# A nanobody at the surface of a halobacterial acetyltransferase

Target, a GCN5 family acetyltransferase from Halobacteria: MHVRDATTDDAEAVRSVHSESITELGPEGYAEPQVAAWARGCESADYSSVIENEETEFVVAEDEGTVVAFGSATLESPEEYEATVEAEVTGVYVHPSVSRTGVGSAVLSEIERRMRDRDTHALGLSASLNAVSFYEKHGYERVKEYTHEFSSSKSTGVTGTVIEMKKEL

Starting binder, a 118-residue nanobody: QVQLVESGGGLVQAGGSLRLSCAASGSISIILEIGWYRQAPGKERELVAAIVIGTGDTYYADSVKGRFTISRDNAKNTVYLQMNSLKPEDTAVYYCAAQLNFSLRSYWGQGTQVTVSS

Predicted structure:
């Protein structure tokens, strides 16, 4: 297993990991309508554009030729974060078949290494409830709880609690 | 960072039209969809219309179907809300918001006031 830059050839594998991670692991923190609304974004998302974005670090974990996880971060944080942060981890997603095997930790560690190499010392993220303990084990601290809309063009009013977290690198 | 700037609000007579603009800048490739929301005094903020950036699929609240049209300009990273046949109950602050790929955080504009006089 190794972590490498994503390419656009990975886009469909990334879509599959994203969708399956949400649907299989999301229920640990959310009810079925919330998980469904969250997962619908995967159907319409443009993974190739995000992978090609030079302001985004986008990595995949590959095991024997198969993409089993991905992670992404952007170099600037949203203004609406309460914490003072320089970049945002936008996601770490692991295929259910390899959950709790250290793959997510490897992805997050590589993102953090890349952020340090870019002289970034404060990271923020918005954790789903099912992911909070994972980030806490990696040194992230809770900043604030807020209500996130899982809305898509086809669902309205479906919300869930998410946790803003931060880490000093 | 994604930044959103609304414009085009104002005072208009009932039956009139306005076009709101939401200009997006920054890391725009991470945007999954942009929606227009509104909040009238004493009411909850509500989704009015949305467009999925990658597919162009649209959504409209029942209260505005047939009167409002959401669209985007391929060249300008700008989403528009054309509001026709305006009614006094459309009076509100209108916000655009971006939902992102992978992030559970939304970006919001500062809002633009729309006032429809009877």
């Amino acid at each position: 297993m190794h972590v490498r830059d994503a390419t656009t050839d990975d886009a469909e594998a990334v879509r599959s990991v994203h969708s399956e991670s949400i649907t299989e692991l999301g229920p640990e923190g959310y009810a079925e309508p919330q998980v469904a609304a969250w997962a619908r974004g995967c159907e319409s998302a443009d993974y190739s554009s995000v992978i090609e974005n030079e302001e985004t670090e986008f990595v995949v974990a590959e095991d024997e030729g198969t993409v089993v996880a991905f992670g992404s971060a952007t170099l600037e944080s949203p203004e609406e974060y309460e914490a003072t942060v320089e970049a945002e981890v936008t996601g770490v997603y692991v295929h259910p078949s390899v959950s709790r095997t250290g793959v997510g930790s490897a992805v997050l560690s590589e993102i953090e290494r890349r952020m340090r190499d870019r002289d970034t010392h404060a990271l923020g993220l918005s954790a789903s409830l099912n992911a909070v303990s994972f980030y806490e084990k990696h040194g992230y601290e809770r900043v604030k709880e807020y209500t996130h809309e899982f809305s898509s063009s086809k669902s309205t009013g479906v919300t869930g609690t998410v946790i803003e977290m931060k880490k000093e690198l | 960072q994604v930044q959103l700037v609304e414009s085009g609000g104002g005072l208009v007579q009932a039956g009139g039209s306005l076009r709101l603009s939401c200009a997006a800048s920054g890391s725009i490739s991470i945007i999954l969809e942009i929606g227009w929301y509104r909040q009238a005094p004493g009411k909850e903020r509500e989704l009015v219309a949305a467009i999925v950036i990658g597919t162009g699929d649209t959504y409209y609240a029942d209260s505005v179907k047939g009167r409002f049209t959401i669209s985007r300009d391929n060249a300008k990273n700008t989403v528009y809300l054309q509001m026709n046949s305006l009614k006094p109950e459309d009076t509100a602050v209108y916000y655009c918001a971006a939902q992102l790929n992978f992030s559970l955080r939304s970006y919001w504009g500062q809002g633009t006031q729309v006032t429809v006089s009877s």

The target's site includes a hydrophobic pocket lined by Tyr47, Phe58 and Phe70, with a helical rim around Ser44. Nearby lie an acidic loop, Glu76 to Glu82, and a strand running from Tyr146 into a serine-rich loop. Numbering is sequential along each chain, with no antibody scheme.

All structures and binding effects here are computed and would need testing in the laboratory. Each step mutates the incumbent, the best design so far, and is compared with it.

## The pocket and its surroundings

Step 1, F102L in CDR3, is predicted to boost binding. The binder's Phe102 spans the pocket, reaching the target's His18 and Val50 and making a backbone hydrogen bond to Tyr93. Leucine gives these up but still rests against Tyr47, Phe58 and Phe70, while the binder's Asn101 gains a hydrogen bond to the target's Asp46 backbone. A smaller hydrophobe may let the loop settle more comfortably. This variant becomes the incumbent.

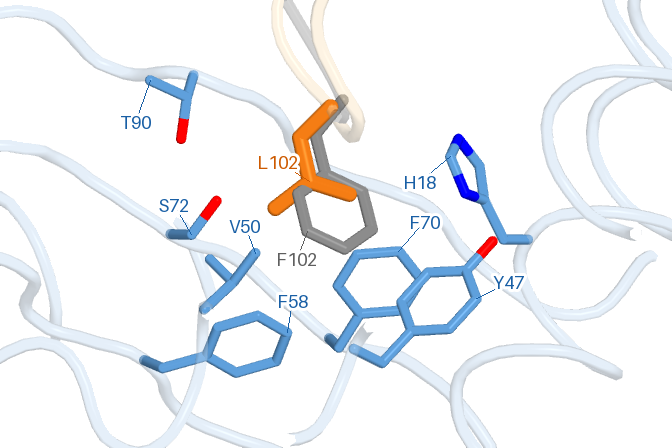
F102L among the target's Tyr47, Phe58 and Phe70, with the old side chain gray, the new one orange and target residues blue. In every panel, a dashed line is a polar contact in that particular model; the text goes by what most predictions agree on, which may be fewer bonds.

In step 2, I30K+Y107F, predicted affinity falls. In CDR1, Lys30 trades isoleucine's glancing contacts for a salt bridge to the target's Glu76, and in CDR3, Phe107 lies closer against the target's Pro78 and Glu80. Other CDR1 contacts with the rim disappear, however. Neither mutation can be singled out, and both are dropped.

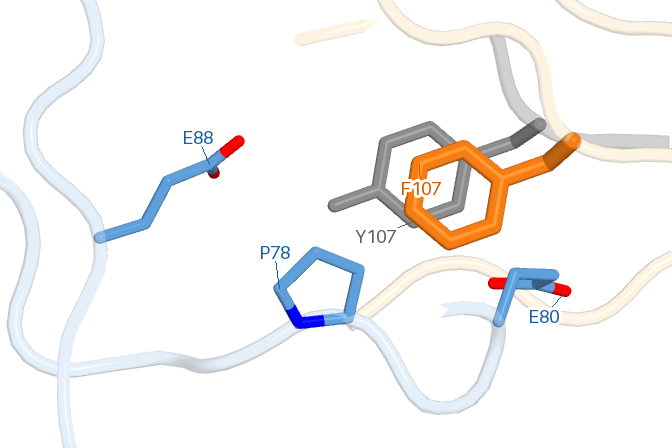
Y107F beside the target's Pro78, Glu80 and Glu88.

Step 3, L32E+R105K, is predicted to bind more weakly. Leu32 in CDR1 covers the target's Gly41, Ser44 and Ala45, whereas glutamate reaches only Gly41 and adds negative charge near an acidic surface. In CDR3, Lys105 lacks arginine's salt bridge to the target's Glu164 and its hydrogen bond to the Glu80 backbone. Either change could contribute, and the incumbent stays.

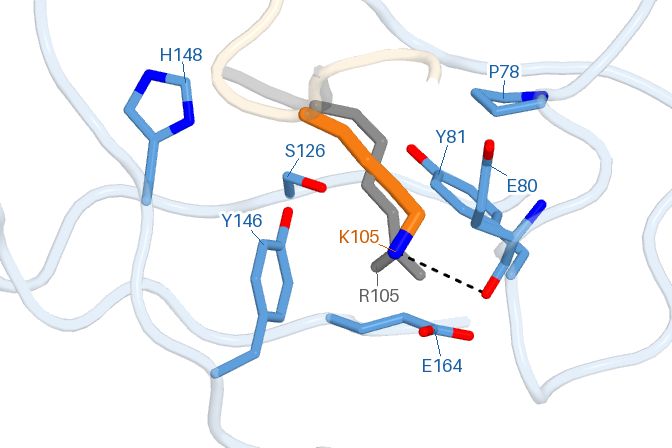
R105K near the target's Glu80, Tyr81, Tyr146 and Glu164.

Step 4, S27H+E33S in CDR1, leaves predicted affinity about unchanged. His27 meets the target's Glu55, while the short Ser33 forfeits glutamate's hydrogen bonds to the target's Ser152 and Ser153. Gains and losses may cancel, and the pair is not kept.

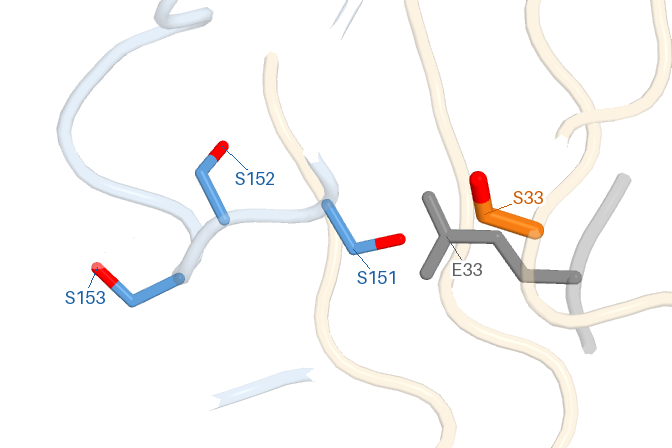
E33S beside the target's Ser151, Ser152 and Ser153.

## The rim and the strand edge

For step 5, N101Q in CDR3, the predicted effect is positive. Glutamine preserves asparagine's hydrogen bond to the target's Asp46 backbone and its contacts with Ala45 and Val50, and now also leans on Asp46. The extra methylene probably lets the same amide chemistry fit the rim more snugly. Gln101 is carried forward.

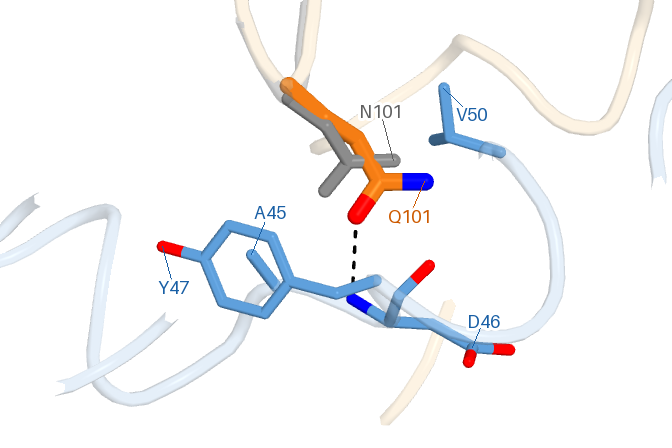
N101Q next to the target's Ala45, Asp46 and Val50.

With step 6, L32Y+Q99R, predicted affinity rises. Tyr32 covers the same rim residues as leucine. In CDR3, Gln99 only grazes the target, but arginine hydrogen-bonds to the backbone of its Glu149 and Ser151 and lies along Phe150, as suits a long side chain tipped with hydrogen-bond donors. The binder's Tyr59 also gains a bond to that Ser151 backbone. Both mutations join the incumbent, their separate shares unknown.

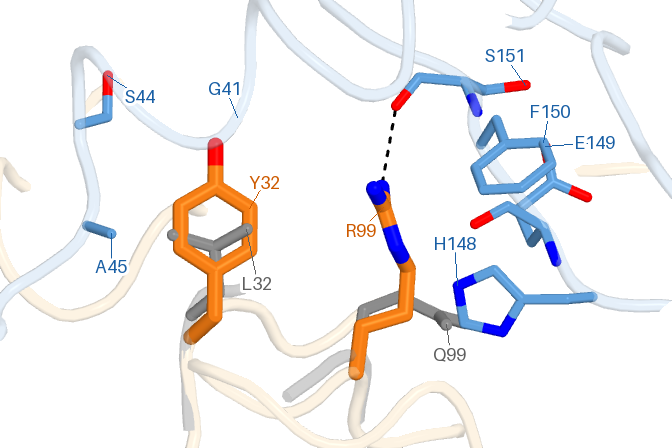
L32Y+Q99R with the target's Gly41, Ser44, Ala45, Glu149, Phe150 and Ser151.

## The acidic loop and the serine-rich loop

Step 7, R105Q, is about level by the score. Glutamine loses the salt bridge to the target's Glu164 and the hydrogen bond to Glu80, yet still nestles against Glu80, Tyr81 and Tyr146 and adds Pro78. Filling this space seems to matter more than pairing charges, perhaps because water competes for the charged groups. Arg105 remains.

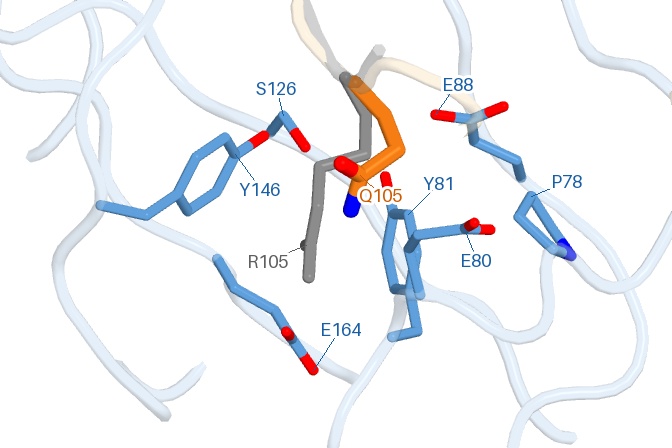
R105Q among the target's Pro78, Tyr81, Tyr146 and Glu164.

Step 8, Y107G, is predicted to diminish binding sharply. The binder's Tyr107 merely brushes the target's Pro78 and Glu80, so its direct contacts explain little. Tyrosine may instead help hold CDR3 in shape, which flexible glycine would do poorly. The mutation is discarded.

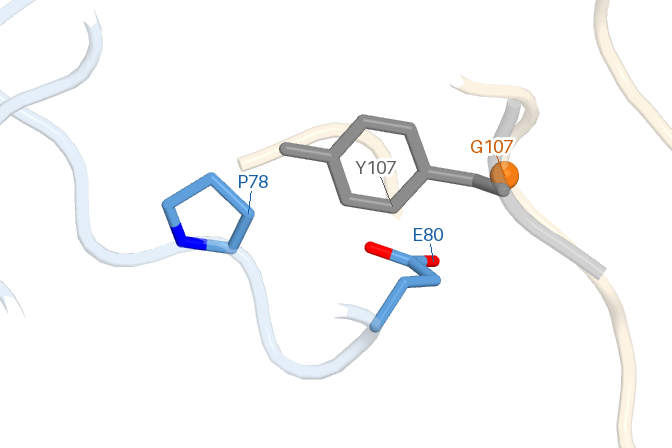
Y107G near the target's Pro78 and Glu80.

Step 9, S103N+R105L in CDR3, is far inferior by the score. In the incumbent, Ser103 hydrogen-bonds to the target's Glu88 and sits against Thr90, and Arg105 pairs with Glu164. The variant cannot be placed reliably on the target, so its contacts are unknown. Asparagine might crowd a space sized for serine, but leucine could also be responsible. Neither is kept.

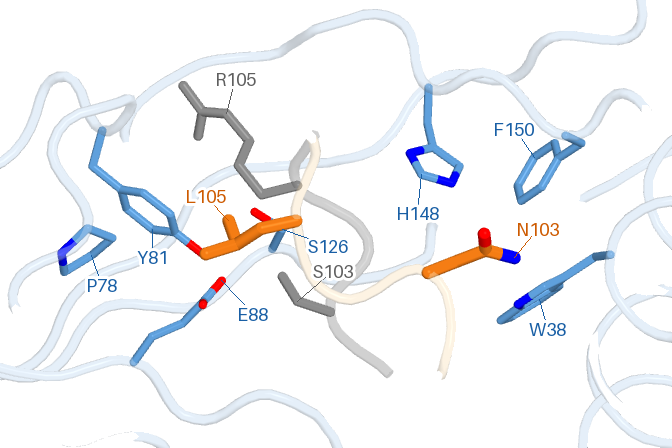
S103N+R105L laid onto the earlier design's pose, near the target's Trp38, Tyr81, Glu88 and His148.

Step 10, Y59P+R105I, has an essentially neutral predicted effect. In CDR2, Pro59 lacks tyrosine's hydrogen bond to the target's Ser151 and meets Ser153, Lys154 and Ser155, further along that loop. Ile105 exchanges arginine's polar bonds for added contact with the target's Pro78 and Ser126. Both surfaces appear accommodating, though opposing effects could cancel. The incumbent stands.

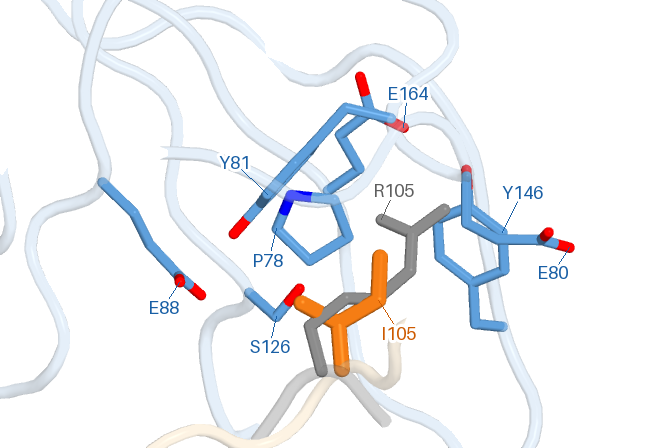
R105I near the target's Pro78, Tyr81, Ser126 and Tyr146.

For step 11, Y107F, the predicted effect is strongly negative. Only a hydroxyl is removed, and phenylalanine, like tyrosine, just skims the target's Glu80. Contacts rearrange elsewhere but offer no clear explanation. Since glycine fares similarly, the whole tyrosine, hydroxyl included, may support the binder's conformation. Tyr107 is retained.

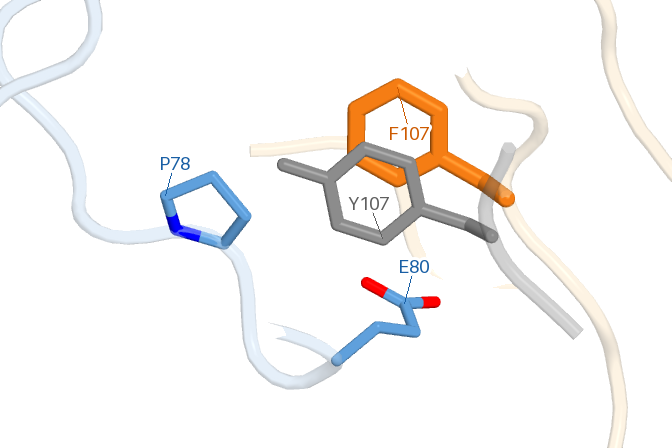
Y107F beside the target's Pro78 and Glu80.

Step 12, R99L, is predicted to bind much more weakly. Leucine cannot donate arginine's hydrogen bonds to the target's Glu149 and Ser151 backbone, and it makes only faint contact. This suggests that the position needs both reach and polar donors, and Arg99 stays.

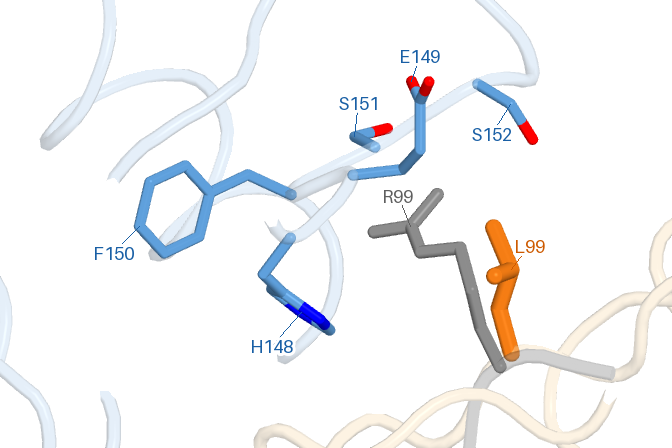
R99L facing the target's Glu149, Phe150 and Ser151.

In step 13, R105I alone, predicted affinity holds about steady. Isoleucine lies against the target's Pro78, Glu80, Tyr81 and Tyr146, much as glutamine does, without arginine's salt bridge. A medium-sized polar or nonpolar side chain can apparently serve here. The incumbent is unchanged.

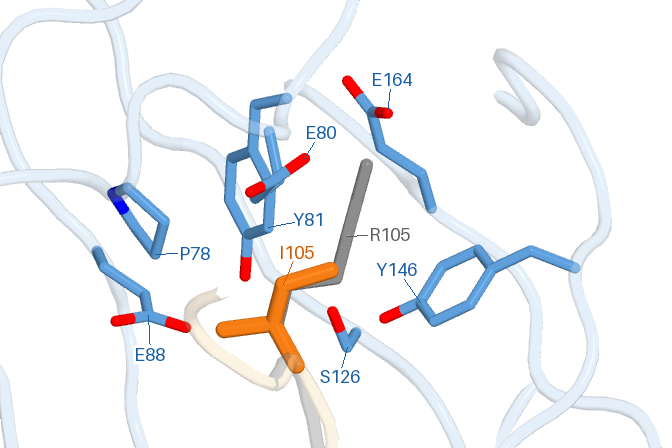
R105I among the target's Pro78, Glu80, Tyr81 and Tyr146.

## The tip of CDR3 and its partners

With step 14, L102R, predicted affinity falls steeply. Leucine sits among the target's Tyr47, Phe58, Phe70 and Thr90, whereas the arginine variant yields no trustworthy model of the complex. The likely cause is the cost of burying a charge in an oily pocket, even on an acidic protein. Leu102 is kept.

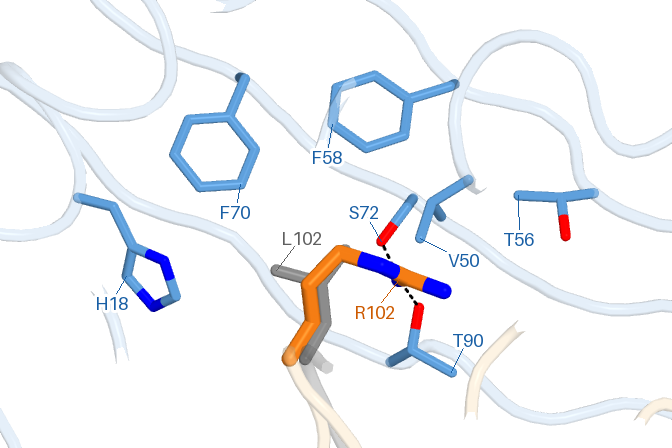
L102R with the target's Phe58, Phe70 and Thr90.

Step 15, R105W, is predicted to diminish binding greatly. Tryptophan touches the same target residues as glutamine and isoleucine and gives up the same polar bonds, so the contacts do not account for the difference. Its large, rigid ring may be hard to fit between the target's Tyr81 and Tyr146. The mutation is set aside.

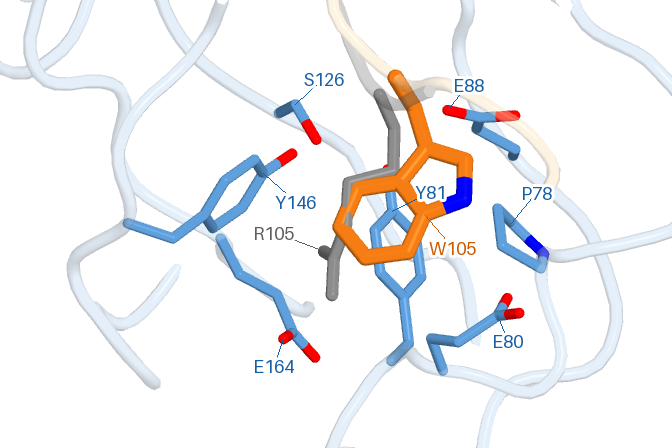
R105W among the target's Pro78, Tyr81 and Tyr146.

Step 16, L104Y in CDR3, is inferior by the score. Leu104 fits against the target's Trp38, Ser128, His148 and Val162 while its backbone hydrogen-bonds to Tyr146 and His148. Tyrosine gains a hydrogen bond to Trp38, but those backbone bonds vanish and the nanobody shifts on the target. The ring is probably too bulky to preserve the alignment, and leucine remains.

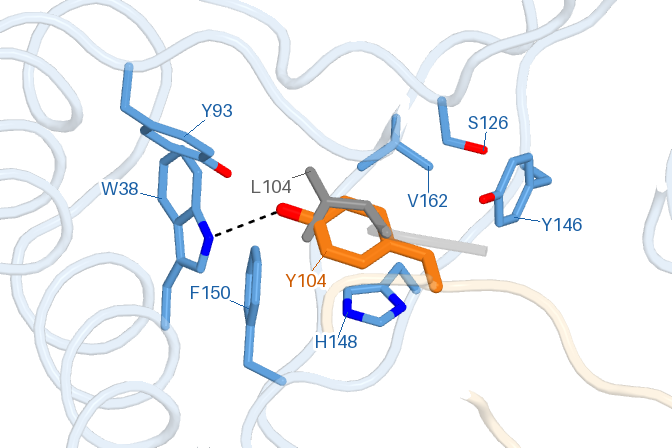
L104Y near the target's Trp38, Tyr146, His148 and Val162.

## The whole interface

The best design is the incumbent from step 6, carrying L32Y+Q99R+N101Q+F102L. It is predicted to bind far more tightly than the starting nanobody, and its interface is modelled with confidence.

Final binder: QVQLVESGGGLVQAGGSLRLSCAASGSISIIYEIGWYRQAPGKERELVAAIVIGTGDTYYADSVKGRFTISRDNAKNTVYLQMNSLKPEDTAVYYCAARLQLSLRSYWGQGTQVTVSS

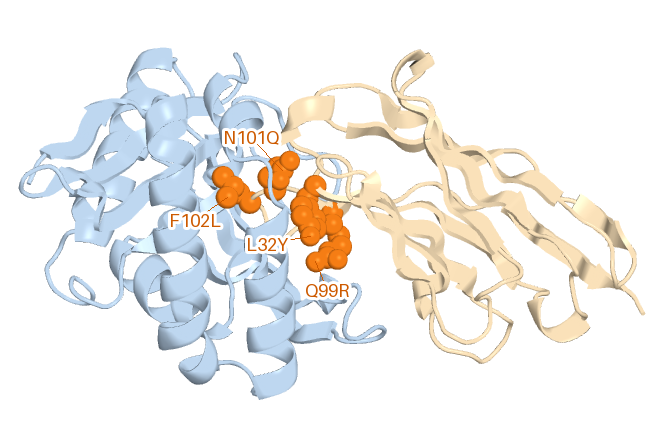
The final complex, with the target pale blue, the binder pale orange and the side chains of L32Y+Q99R+N101Q+F102L as orange spheres.

The predictions favor a binder anchored by CDR3. They prefer leucine at 102 in the target's aromatic pocket, and leucine at 104, where the binder's backbone can pair with the target's strand. They also favor long polar side chains that reach target backbone: arginine at 99 and glutamine at 101. Serine at 103 and tyrosine at 32 belong to the best design, although neither is tested alone.

Position 105 accepts arginine, glutamine or isoleucine about equally, so its salt bridge appears optional, while position 107 favors tyrosine despite its slight contact. The predictions argue against a charge at 102, leucine at 99, tyrosine at 104, tryptophan at 105, and glycine or phenylalanine at 107.